The target is the riboflavin biosynthesis protein RibD C-terminal domain protein from Actinomycetes.

Target sequence: MIPRVGTVADVTELASFYADPPRGVRANMIFSADGAAAFGGRAGPLSCPTDQQLLKILRGFADVVLVGAGTARAENYGPVRLPDAGPTPPPIAVISRSGRLPSRLLSEPGRPPIVVTCAGAAAARDQPGDRRQVLVAGEDSVDVSRAVALLRARGMHRILCEGGPTVLDELVEADAVDEICVTLAPNLAASQPVGHRLTPSSLPAPVTMRLEHALVCDDYVFLKYRR

Starting nanobody, numbered sequentially rather than by an antibody scheme: EVKLVESGGGLVQPGGSLRLSCAASGSGVHFDIMGWYRQTPGKQRDLVADIFDDGDTNYGDSVKGRFTISRDNTKNTVYLQMNSLKPEDTAVYYCYGDYEDVRRYWGQGTQVTVSS

A model of the two together, with the target as the first chain:
């Protein structure tokens, strides 16, 4: 297949190129031009209205949104709300050893969150008023690839991973990423604590992906790579 | 690679005090939670205390009021002040850190012995 390369006018045109999610893991990440995944601990300062609207649309293509608790807390996640009233929004599955979620996920109306934790932490989840579903993946640490398997076993086949960078890294190391969507922001952020890795991965070689599109809107580059 | 290095263990008389320290090494590492477990031979590790990066703390029932946990986020270091030590506090004390609320790392442990 020849990749689509060009300029798009708006998010409506852009989003049409994402309407075919894999039955598996689609990751969506934003990076500065110099490779930072956050500025001041958040992705928001790197983003733009087009990128933010695309994320909401991508959520509409998913059966579940998968995210690390650090990112969920830093970005103050609430339940998914879709741009129109038609489809039922997916739940958010949060990878969390501690079970500490942003208060909006627990208090605002919407799909209750799914918490994916590990056996070593599971006993601490019996808290009063806790109406969230708990899945156990791993022993002493959360096993993120096992988390994906558990979600899929429950009928959630189209998984949108919104990061953070550590959750993404673990999925990559487990060969569990079927598609990655990248927004390249026209920013330089320099060293940032979140998402910075000095330690090499366990991979024996980089994983090769196939480019499906490289689209430009407002100095942002929107990339999609698939296995 | 992430390493946690404990210090401050040793031998102390009942009623005495010790201060444990645990420093995390590795560039760019941020721990959401740092803390301590302890283990006596033949038993599972028991939570002693932990502290979140926002300062929220948890203590095991047997150490409440006697032990105080604190952390210095700029140095990635956690401290355990142990006062009014009892023979029952004799154990290997393991530092831990939870990275991005996903991955737990353990130190090698430091022996604390409380005996006359």
């Amino acid at each position: 297949m020849i990749p689509r390369v060009g300029t798009v006018a708006d998010v409506t045109e852009l989003a049409s190129f994402y309407a075919d999610p894999p039955r598996g893991v689609r990751a969506n990440m934003i990076f500065s031009a110099d490779g930072a995944a956050a500025f001041g601990g958040r992705a928001g300062p790197l983003s733009c209205p087009t990128d933010q609207q695309l994320l909401k649309i991508l959520r509409g293509f998913a059966d579940v949104v998968l995210v690390g608790a650090g990112t969920a807390r830093a970005e103050n996640y609430g339940p998914v709300r879709l741009p129109d009233a038609g489809p039922t929004p997916p739940p958010i599955a949060v990878i969390s050893r501690s079970g500490r979620l942003p208060s909006r996920l627990l208090s605002e109306p919407g799909r209750p969150p799914i918490v994916v934790t590990c056996a070593g932490a599971a006993a601490a989840r019996d808290q009063p008023g806790d109406r969230r579903q708990v899945l156990v993946a791993g022993e002493d640490s959360v096993d993120v690839s096992r988390a994906v398997a558990l979600l899929r076993a429950r009928g959630m086949h189209r998984i949108l991973c919104e990061g953070g960078p550590t959750v993404l890294d673990e999925l990559v190391e487990a060969d569990a990423v079927d598609e990655i969507c990248v927004t390249l922001a026209p920013n330089l952020a320099a060293s940032q604590p979140v998402g910075h890795r000095l330690t090499p991965s366990s991979l024996p070689a980089p994983v090769t992906m196939r480019l499906e599109h490289a689209l430009v809107c407002d100095d942002y580059v929107f990339l999609k790579y698939r296995r | 690679e992430v390493k946690l290095v404990e210090s401050g263990g040793g031998l102390v008389q009942p009623g005495g005090s010790l201060r444990l320290s645990c420093a995390a090494s590795g560039s760019g590492v941020h721990f959401d939670i740092m803390g301590w477990y302890r283990q006596t031979p033949g038993k599972q590790r028991d939570l002693v205390a932990d502290i979140f990066d926002d300062g929220d703390t948890n203590y095991g029932d047997s150490v409440k009021g006697r032990f105080t946990i604190s952390r210095d986020n700029t140095k990635n270091t956690v401290y355990l002040q142990m006062n009014s030590l009892k023979p029952e506090d004799t154990a290997v004390y393991y530092c831990y850190g939870d990275y991005e609320d996903v991955r737990r790392y353990w130190g090698q442990g430091t022996q604390v012995t409380v005996s006359s």

All structures and binding effects described here are computed predictions, not measurements.

## Mutant 1: Phe52 to Trp

The binder's Phe52, in CDR2, rests against target Ser98 and Arg100. Introducing Trp here is predicted to raise binding. Trp52 keeps both contacts and also reaches target Arg73, probably because its larger ring offers more flat surface to the arginines. This mutant becomes the current lead.

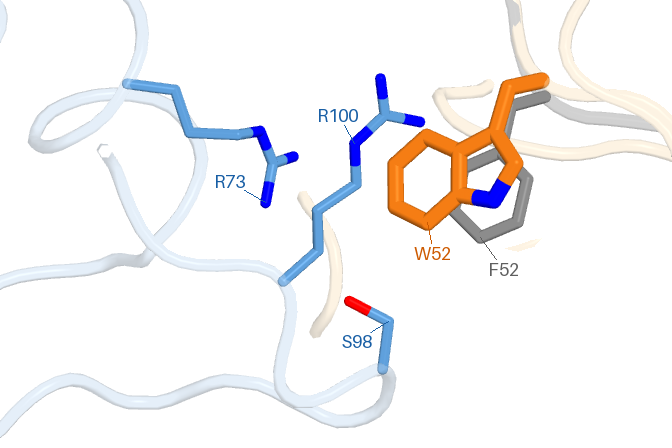
Phe52 to Trp, with the old side chain gray, the new one orange, and target Arg73, Ser98 and Arg100 blue. The close-ups each come from a single predicted structure, whose polar contacts are dashed; a bond that most other predictions lack is treated as absent in the text.

## Mutant 2: Asp54 to Trp, Arg104 to Tyr

Binder Asp54 forms a salt bridge with target Arg100. Arg104, in CDR3, lies against target Arg97 despite their like charges, and its backbone hydrogen-bonds to target Ser141. It would seem that these substitutions leave predicted affinity far lower. No reliable binding pose emerges. Losing the salt bridge may contribute, but the two effects cannot be separated.

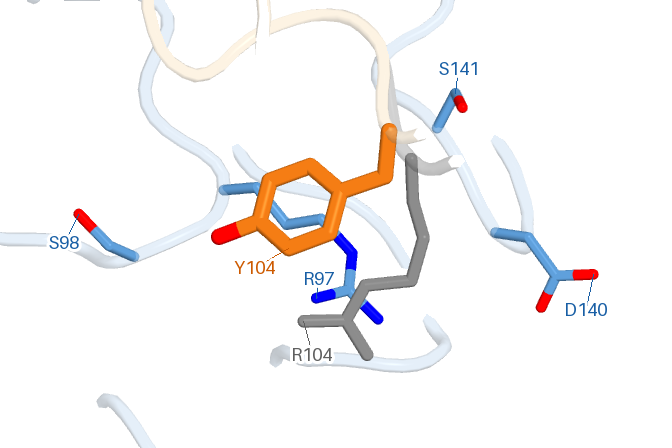
Arg104 to Tyr, with target Arg97, Ser98, Asp140 and Ser141.

## Mutant 3: Trp52 to Tyr

The current lead's Trp52 spans target Arg73, Ser98 and Arg100. Note that Tyr here is expected to weaken the complex. Only the Arg100 contact survives, suggesting that a single ring covers too little of this patch.

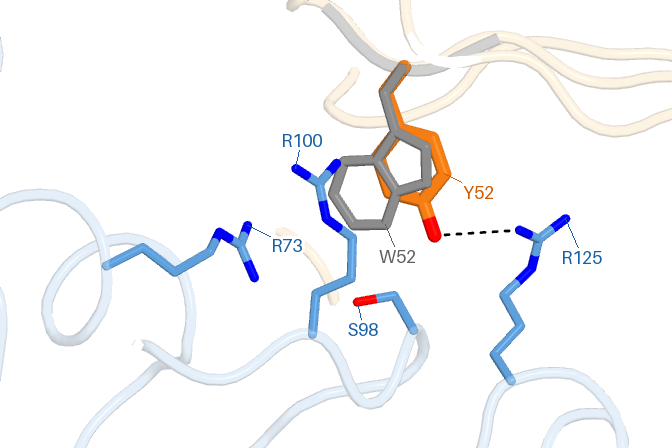
Trp52 to Tyr, with target Arg73, Ser98, Arg100 and Arg125.

## Mutant 4: Arg104 to Trp

Binder Arg104, beside target Arg97 and Ser141, now changes alone. When Trp is modeled here, the complex is greatly destabilized, and the binder cannot be placed with confidence. Removing a like-charge pairing is evidently not enough: the site may suit a flexible polar chain better than a bulky ring.

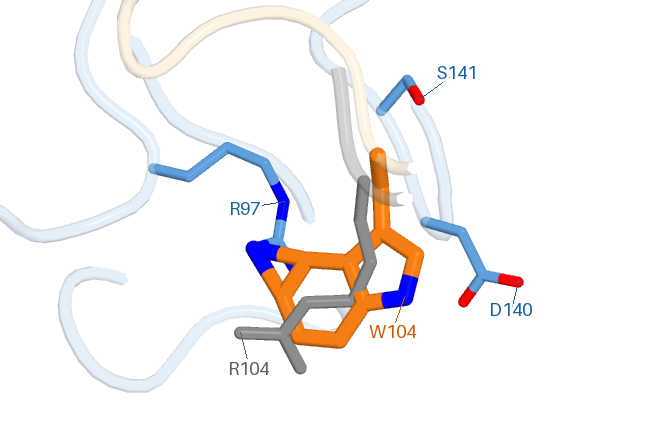
Arg104 to Trp, with target Arg97, Asp140 and Ser141.

## Mutant 5: Arg103 to Phe

Arg103, in CDR3, forms a salt bridge with target Glu170. The predicted interaction between the target and the Phe variant benefits. The ring lies against target Ser141, Thr166 and Glu170, while binder Val102 gains packing against target Val142. Exposed salt bridges often contribute little because water competes for both charges, so broader packing plausibly outweighs the loss. This mutant becomes the current lead.

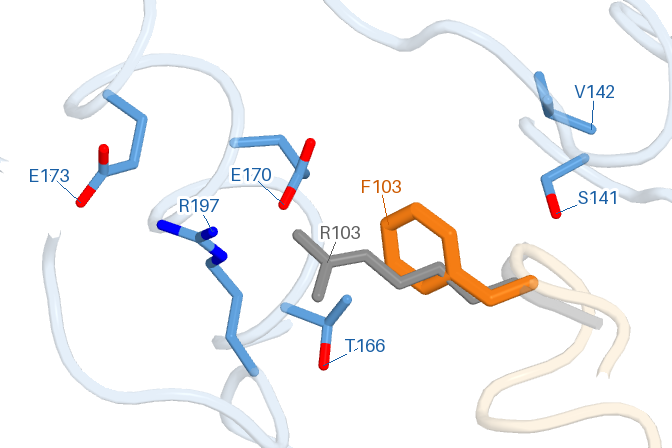
Arg103 to Phe, with target residues including Ser141, Val142, Thr166 and Glu170.

## Mutant 6: Tyr99 to Phe, Val102 to Pro

In CDR3, Tyr99 touches target His196 and Leu198 and hydrogen-bonds to the His196 backbone. Binder Val102 touches target Val142, and their backbones share a hydrogen bond. Introducing both substitutions is predicted to lower binding sharply, with no dependable pose. Phe lacks the hydroxyl and Pro lacks the backbone NH, so either could cost a hydrogen bond.

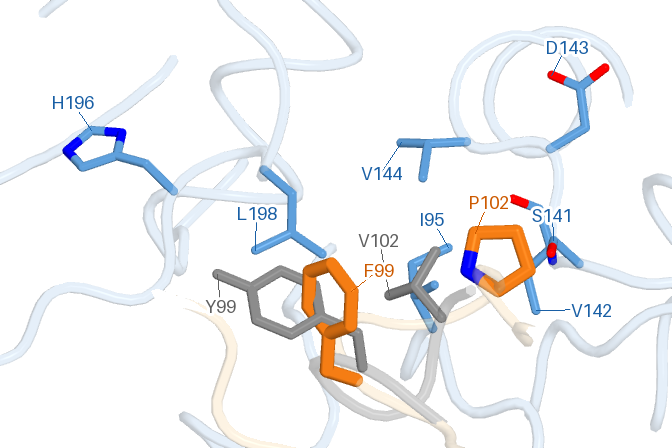
Tyr99 to Phe and Val102 to Pro, laid onto the earlier design's pose, with target residues including Val142, His196 and Leu198.

## Mutant 7: Thr57 to Pro, Val102 to Ile

Thr57, in CDR2, has no lasting contact with the target, whereas binder Val102 sits against target Val142. It would seem that this pair leaves predicted affinity higher. Ile102 keeps the backbone hydrogen bond and touches target Ile95, Val142 and Val144, while Pro57 gains no steady partner. Better filling of this hydrophobic patch is a likely explanation, though Pro57 could also help by stiffening the binder. Both substitutions pass into the current lead.

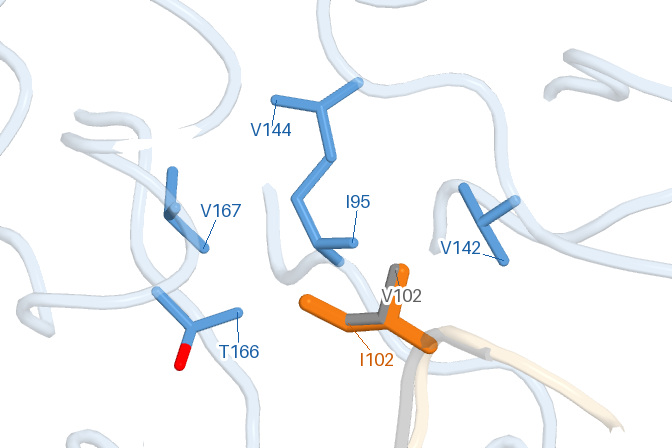
Val102 to Ile, with target residues including Ile95, Val142 and Val144.

## Mutant 8: Glu100 to Tyr, Tyr105 to Glu

In CDR3, Glu100 contacts target Thr166 and Gly195, and Tyr105 rests on target Leu198. Note that these substitutions are expected to weaken the complex greatly.

Tyr100 adds contacts with target His196 and Arg197, but Glu105 has no steady partner, and the binder shifts. Its Ile33 now meets target Arg100, and its Asp50 pairs with target Arg100 and Arg125. Meanwhile, binder Trp52 leaves target Ser98, and binder Asp54 and Asp98 lose their salt bridges to target Arg100 and Arg97, respectively. The new contacts apparently fail to make up for those displaced.

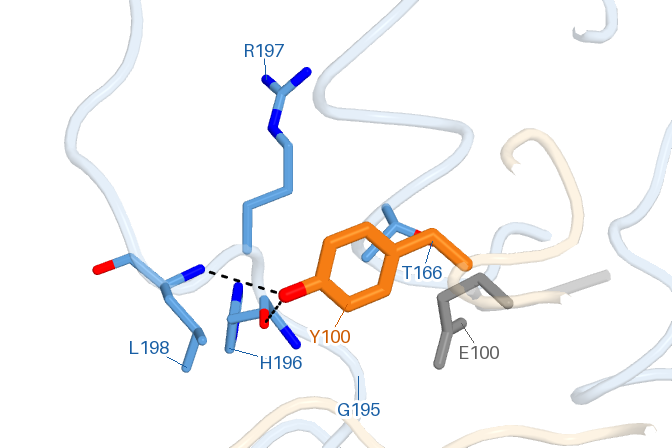
Glu100 to Tyr, with target Thr166, Gly195, His196, Arg197 and Leu198.

## Mutant 9: Asp101 to Pro, Phe103 to Tyr

Asp101, in CDR3, touches target Ala69, forms a salt bridge with target Arg73, and hydrogen-bonds to target Ser96, Arg97 and Ser98. Binder Phe103 rests on target Ser141 and Glu170. When both substitutions are modeled, the complex is severely destabilized and its arrangement becomes uncertain. Pro offers neither a carboxylate nor a backbone NH, which probably breaks the Asp101 network, although Tyr103 may share the blame.

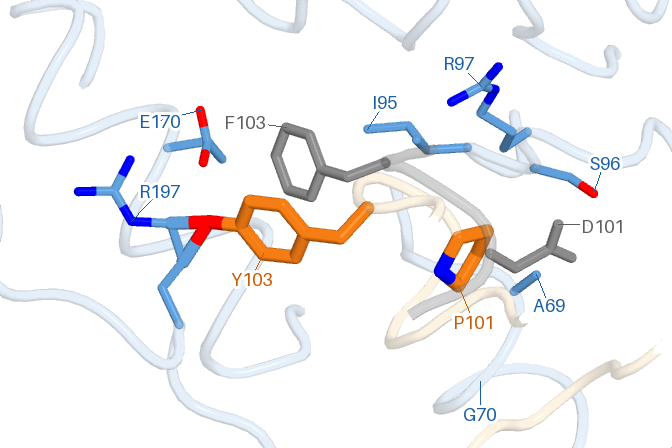
Asp101 to Pro and Phe103 to Tyr, with target residues including Ala69, Ser96, Arg97 and Glu170.

## Mutant 10: Asp101 to Gln, Ile102 to Glu

Binder Asp101 holds that polar network, while neighboring Ile102 covers target Ile95, Val142 and Val144. The predicted interaction between the target and this variant suffers badly, and no trustworthy pose results. Gln removes the charge facing target Arg73, and Glu brings a charge to a hydrophobic patch. Either could be costly.

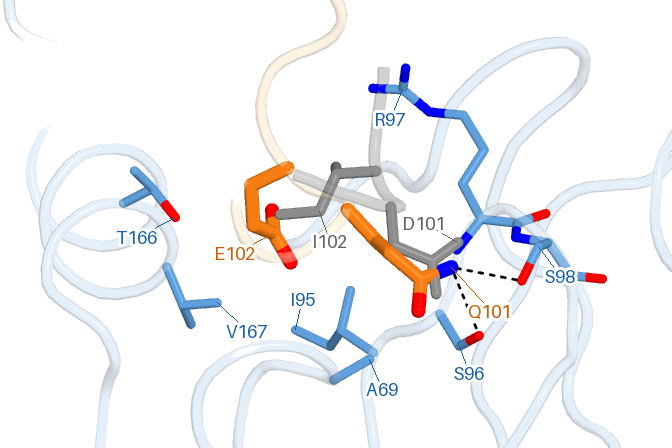
Asp101 to Gln and Ile102 to Glu, with target residues including Ile95, Ser96, Arg97 and Ser98.

## Mutant 11: Arg104 to Gln

The current lead's Arg104 still contacts target Arg97 and Ser141. Introducing Gln is predicted to lower binding. Gln104 keeps both contacts and adds a hydrogen bond to Arg97, but framework Trp106 loses its hydrogen bond to target Asp140. Arg may therefore help position nearby binder residues. Gln costs less than Trp does here, consistent with a preference for flexible polar chains.

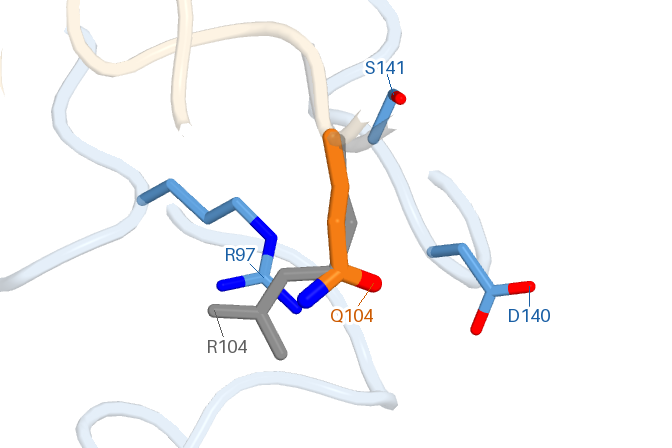
Arg104 to Gln, with target Arg97, Asp140 and Ser141.

## Mutant 12: Phe103 to Leu, Arg104 to Lys

Binder Phe103 meets target Ser141 and Glu170, and binder Arg104 lies along target Arg97. It would seem that these substitutions leave predicted affinity much lower, with no convincing pose. Hydrophobicity and charge are both preserved, so the flat shape of the ring, the guanidinium group or both may matter.

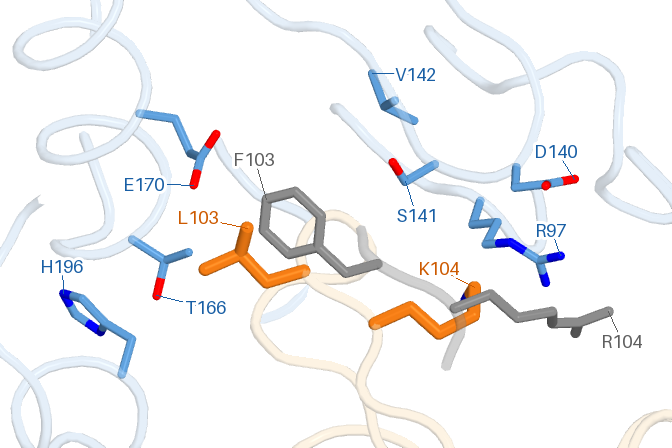
Phe103 to Leu and Arg104 to Lys, with target residues including Arg97, Ser141 and Glu170.

## Mutant 13: Phe103 to Asn

Binder Phe103, against target Ser141 and Glu170, now changes alone. Note that Asn is expected to weaken the complex severely. The binder has no well-defined placement. Short, neutral Asn probably supplies neither the packing of Phe nor the salt bridge of the original Arg.

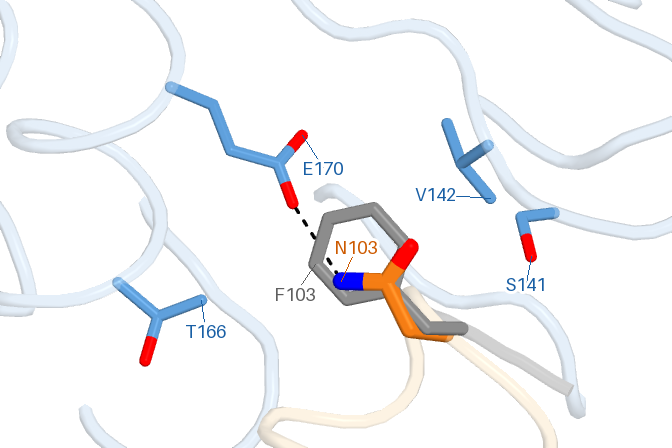
Phe103 to Asn, with target Ser141, Val142, Thr166 and Glu170.

## Mutant 14: Val29 to Pro

Val29, in CDR1, touches target Leu198. When Pro is modeled here, the complex is essentially unaffected. Pro29 makes the same contact, suggesting that either small nonpolar side chain serves. The current lead keeps Val.

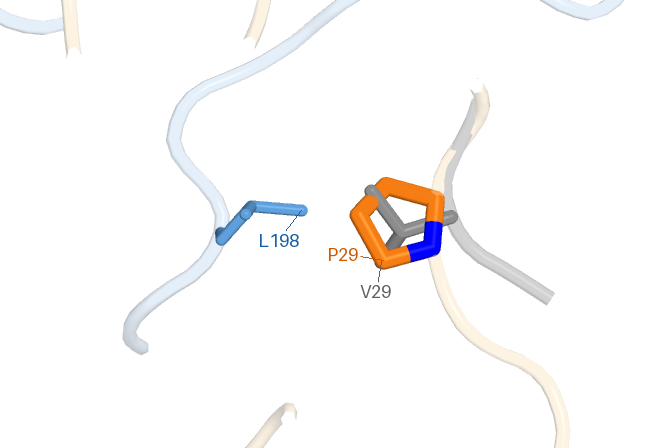
Val29 to Pro, with target Leu198.

## Mutant 15: Trp52 to Phe, Phe103 to Lys

Binder Trp52 covers target Arg73, Ser98 and Arg100, while binder Phe103 meets target Ser141 and Glu170. The predicted interaction between the target and this variant suffers greatly.

Phe52 no longer reaches Arg73, which pairs with binder Asp32. Lys103 touches Ser141 and forms a salt bridge with Glu170. Despite some new packing elsewhere, binder Tyr99 and Tyr105 lose target Leu198, and binder Ile102 loses target Val144. Added salt bridges seem a poor trade for this packing, though neither substitution can be singled out.

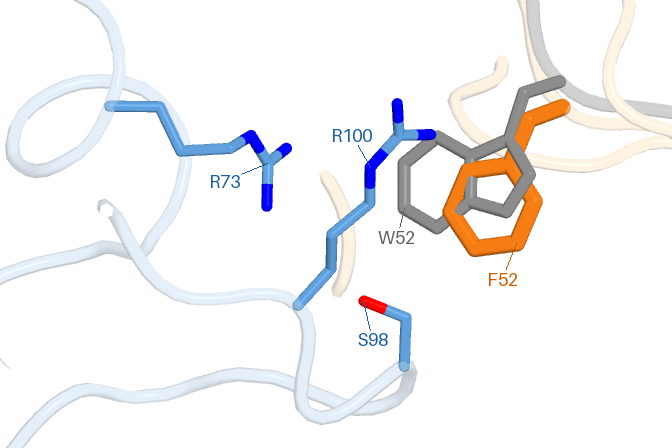
Trp52 to Phe, with target Arg73, Ser98 and Arg100.

## Mutant 16: Tyr99 to Met

Binder Tyr99 lies against target His196 and Leu198 and hydrogen-bonds to the His196 backbone. Introducing Met is predicted to lower binding steeply. Met99 only grazes target Thr166, Gly195, His196 and Arg197. Binder Asp101 gains packing against target Ser98, but binder Asp54, Ile102 and Phe103 lose contacts with target Arg100, Val144 and Ser141, respectively. The ring and hydroxyl of Tyr may thus steady the wider interface.

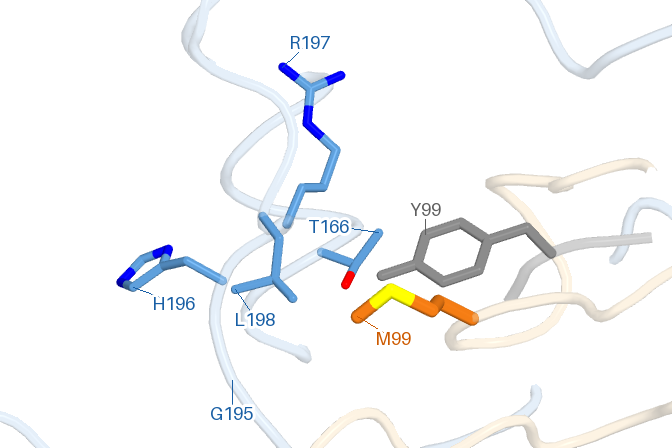
Tyr99 to Met, with target Thr166, Gly195, His196, Arg197 and Leu198.

## What the target wants

The best design is mutant 7, which carries Phe52 to Trp, Thr57 to Pro, Val102 to Ile and Arg103 to Phe. It is predicted to bind far better than the starting nanobody, with a confidently modeled interface.

Final sequence: EVKLVESGGGLVQPGGSLRLSCAASGSGVHFDIMGWYRQTPGKQRDLVADIWDDGDPNYGDSVKGRFTISRDNTKNTVYLQMNSLKPEDTAVYYCYGDYEDIFRYWGQGTQVTVSS

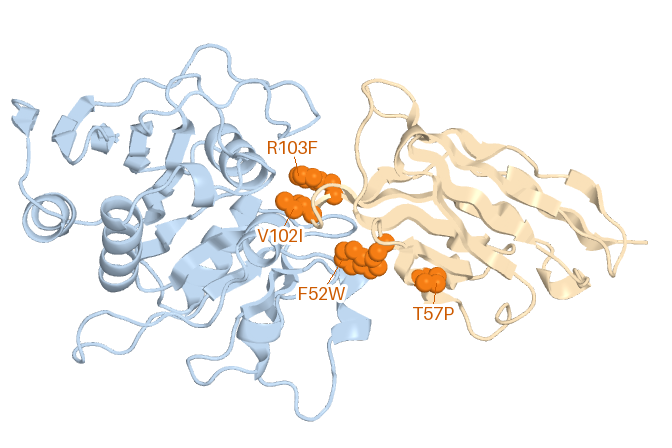
The whole final complex, with the target pale blue, the binder pale orange and the substituted side chains as orange spheres.

The predictions favor an interface carried mainly by CDR3, with support from CDR2. Acidic binder residues at 54, 98 and 101 meet target Arg100, Arg97 and Arg73, respectively, and Asp101 also anchors a hydrogen-bond network. Aromatic side chains are favored at three binder positions: Trp52 across the target's arginines, Tyr99 at target His196, and Phe103 against target Ser141 and Glu170. Binder position 102 appears to suit a branched hydrophobic residue with its backbone NH available, and Arg remains the best residue tried at 104.

The predictions argue against smaller rings at 52, Met at 99, Asn at 103, and Trp or Gln at 104. Paired substitutions suggest, less firmly, avoiding Pro at 101 or 102, a charge at 102 or 105, and the loss of Asp54 or Asp101. Above all, they favor preserving close packing over gaining a salt bridge or relieving an apparent charge clash.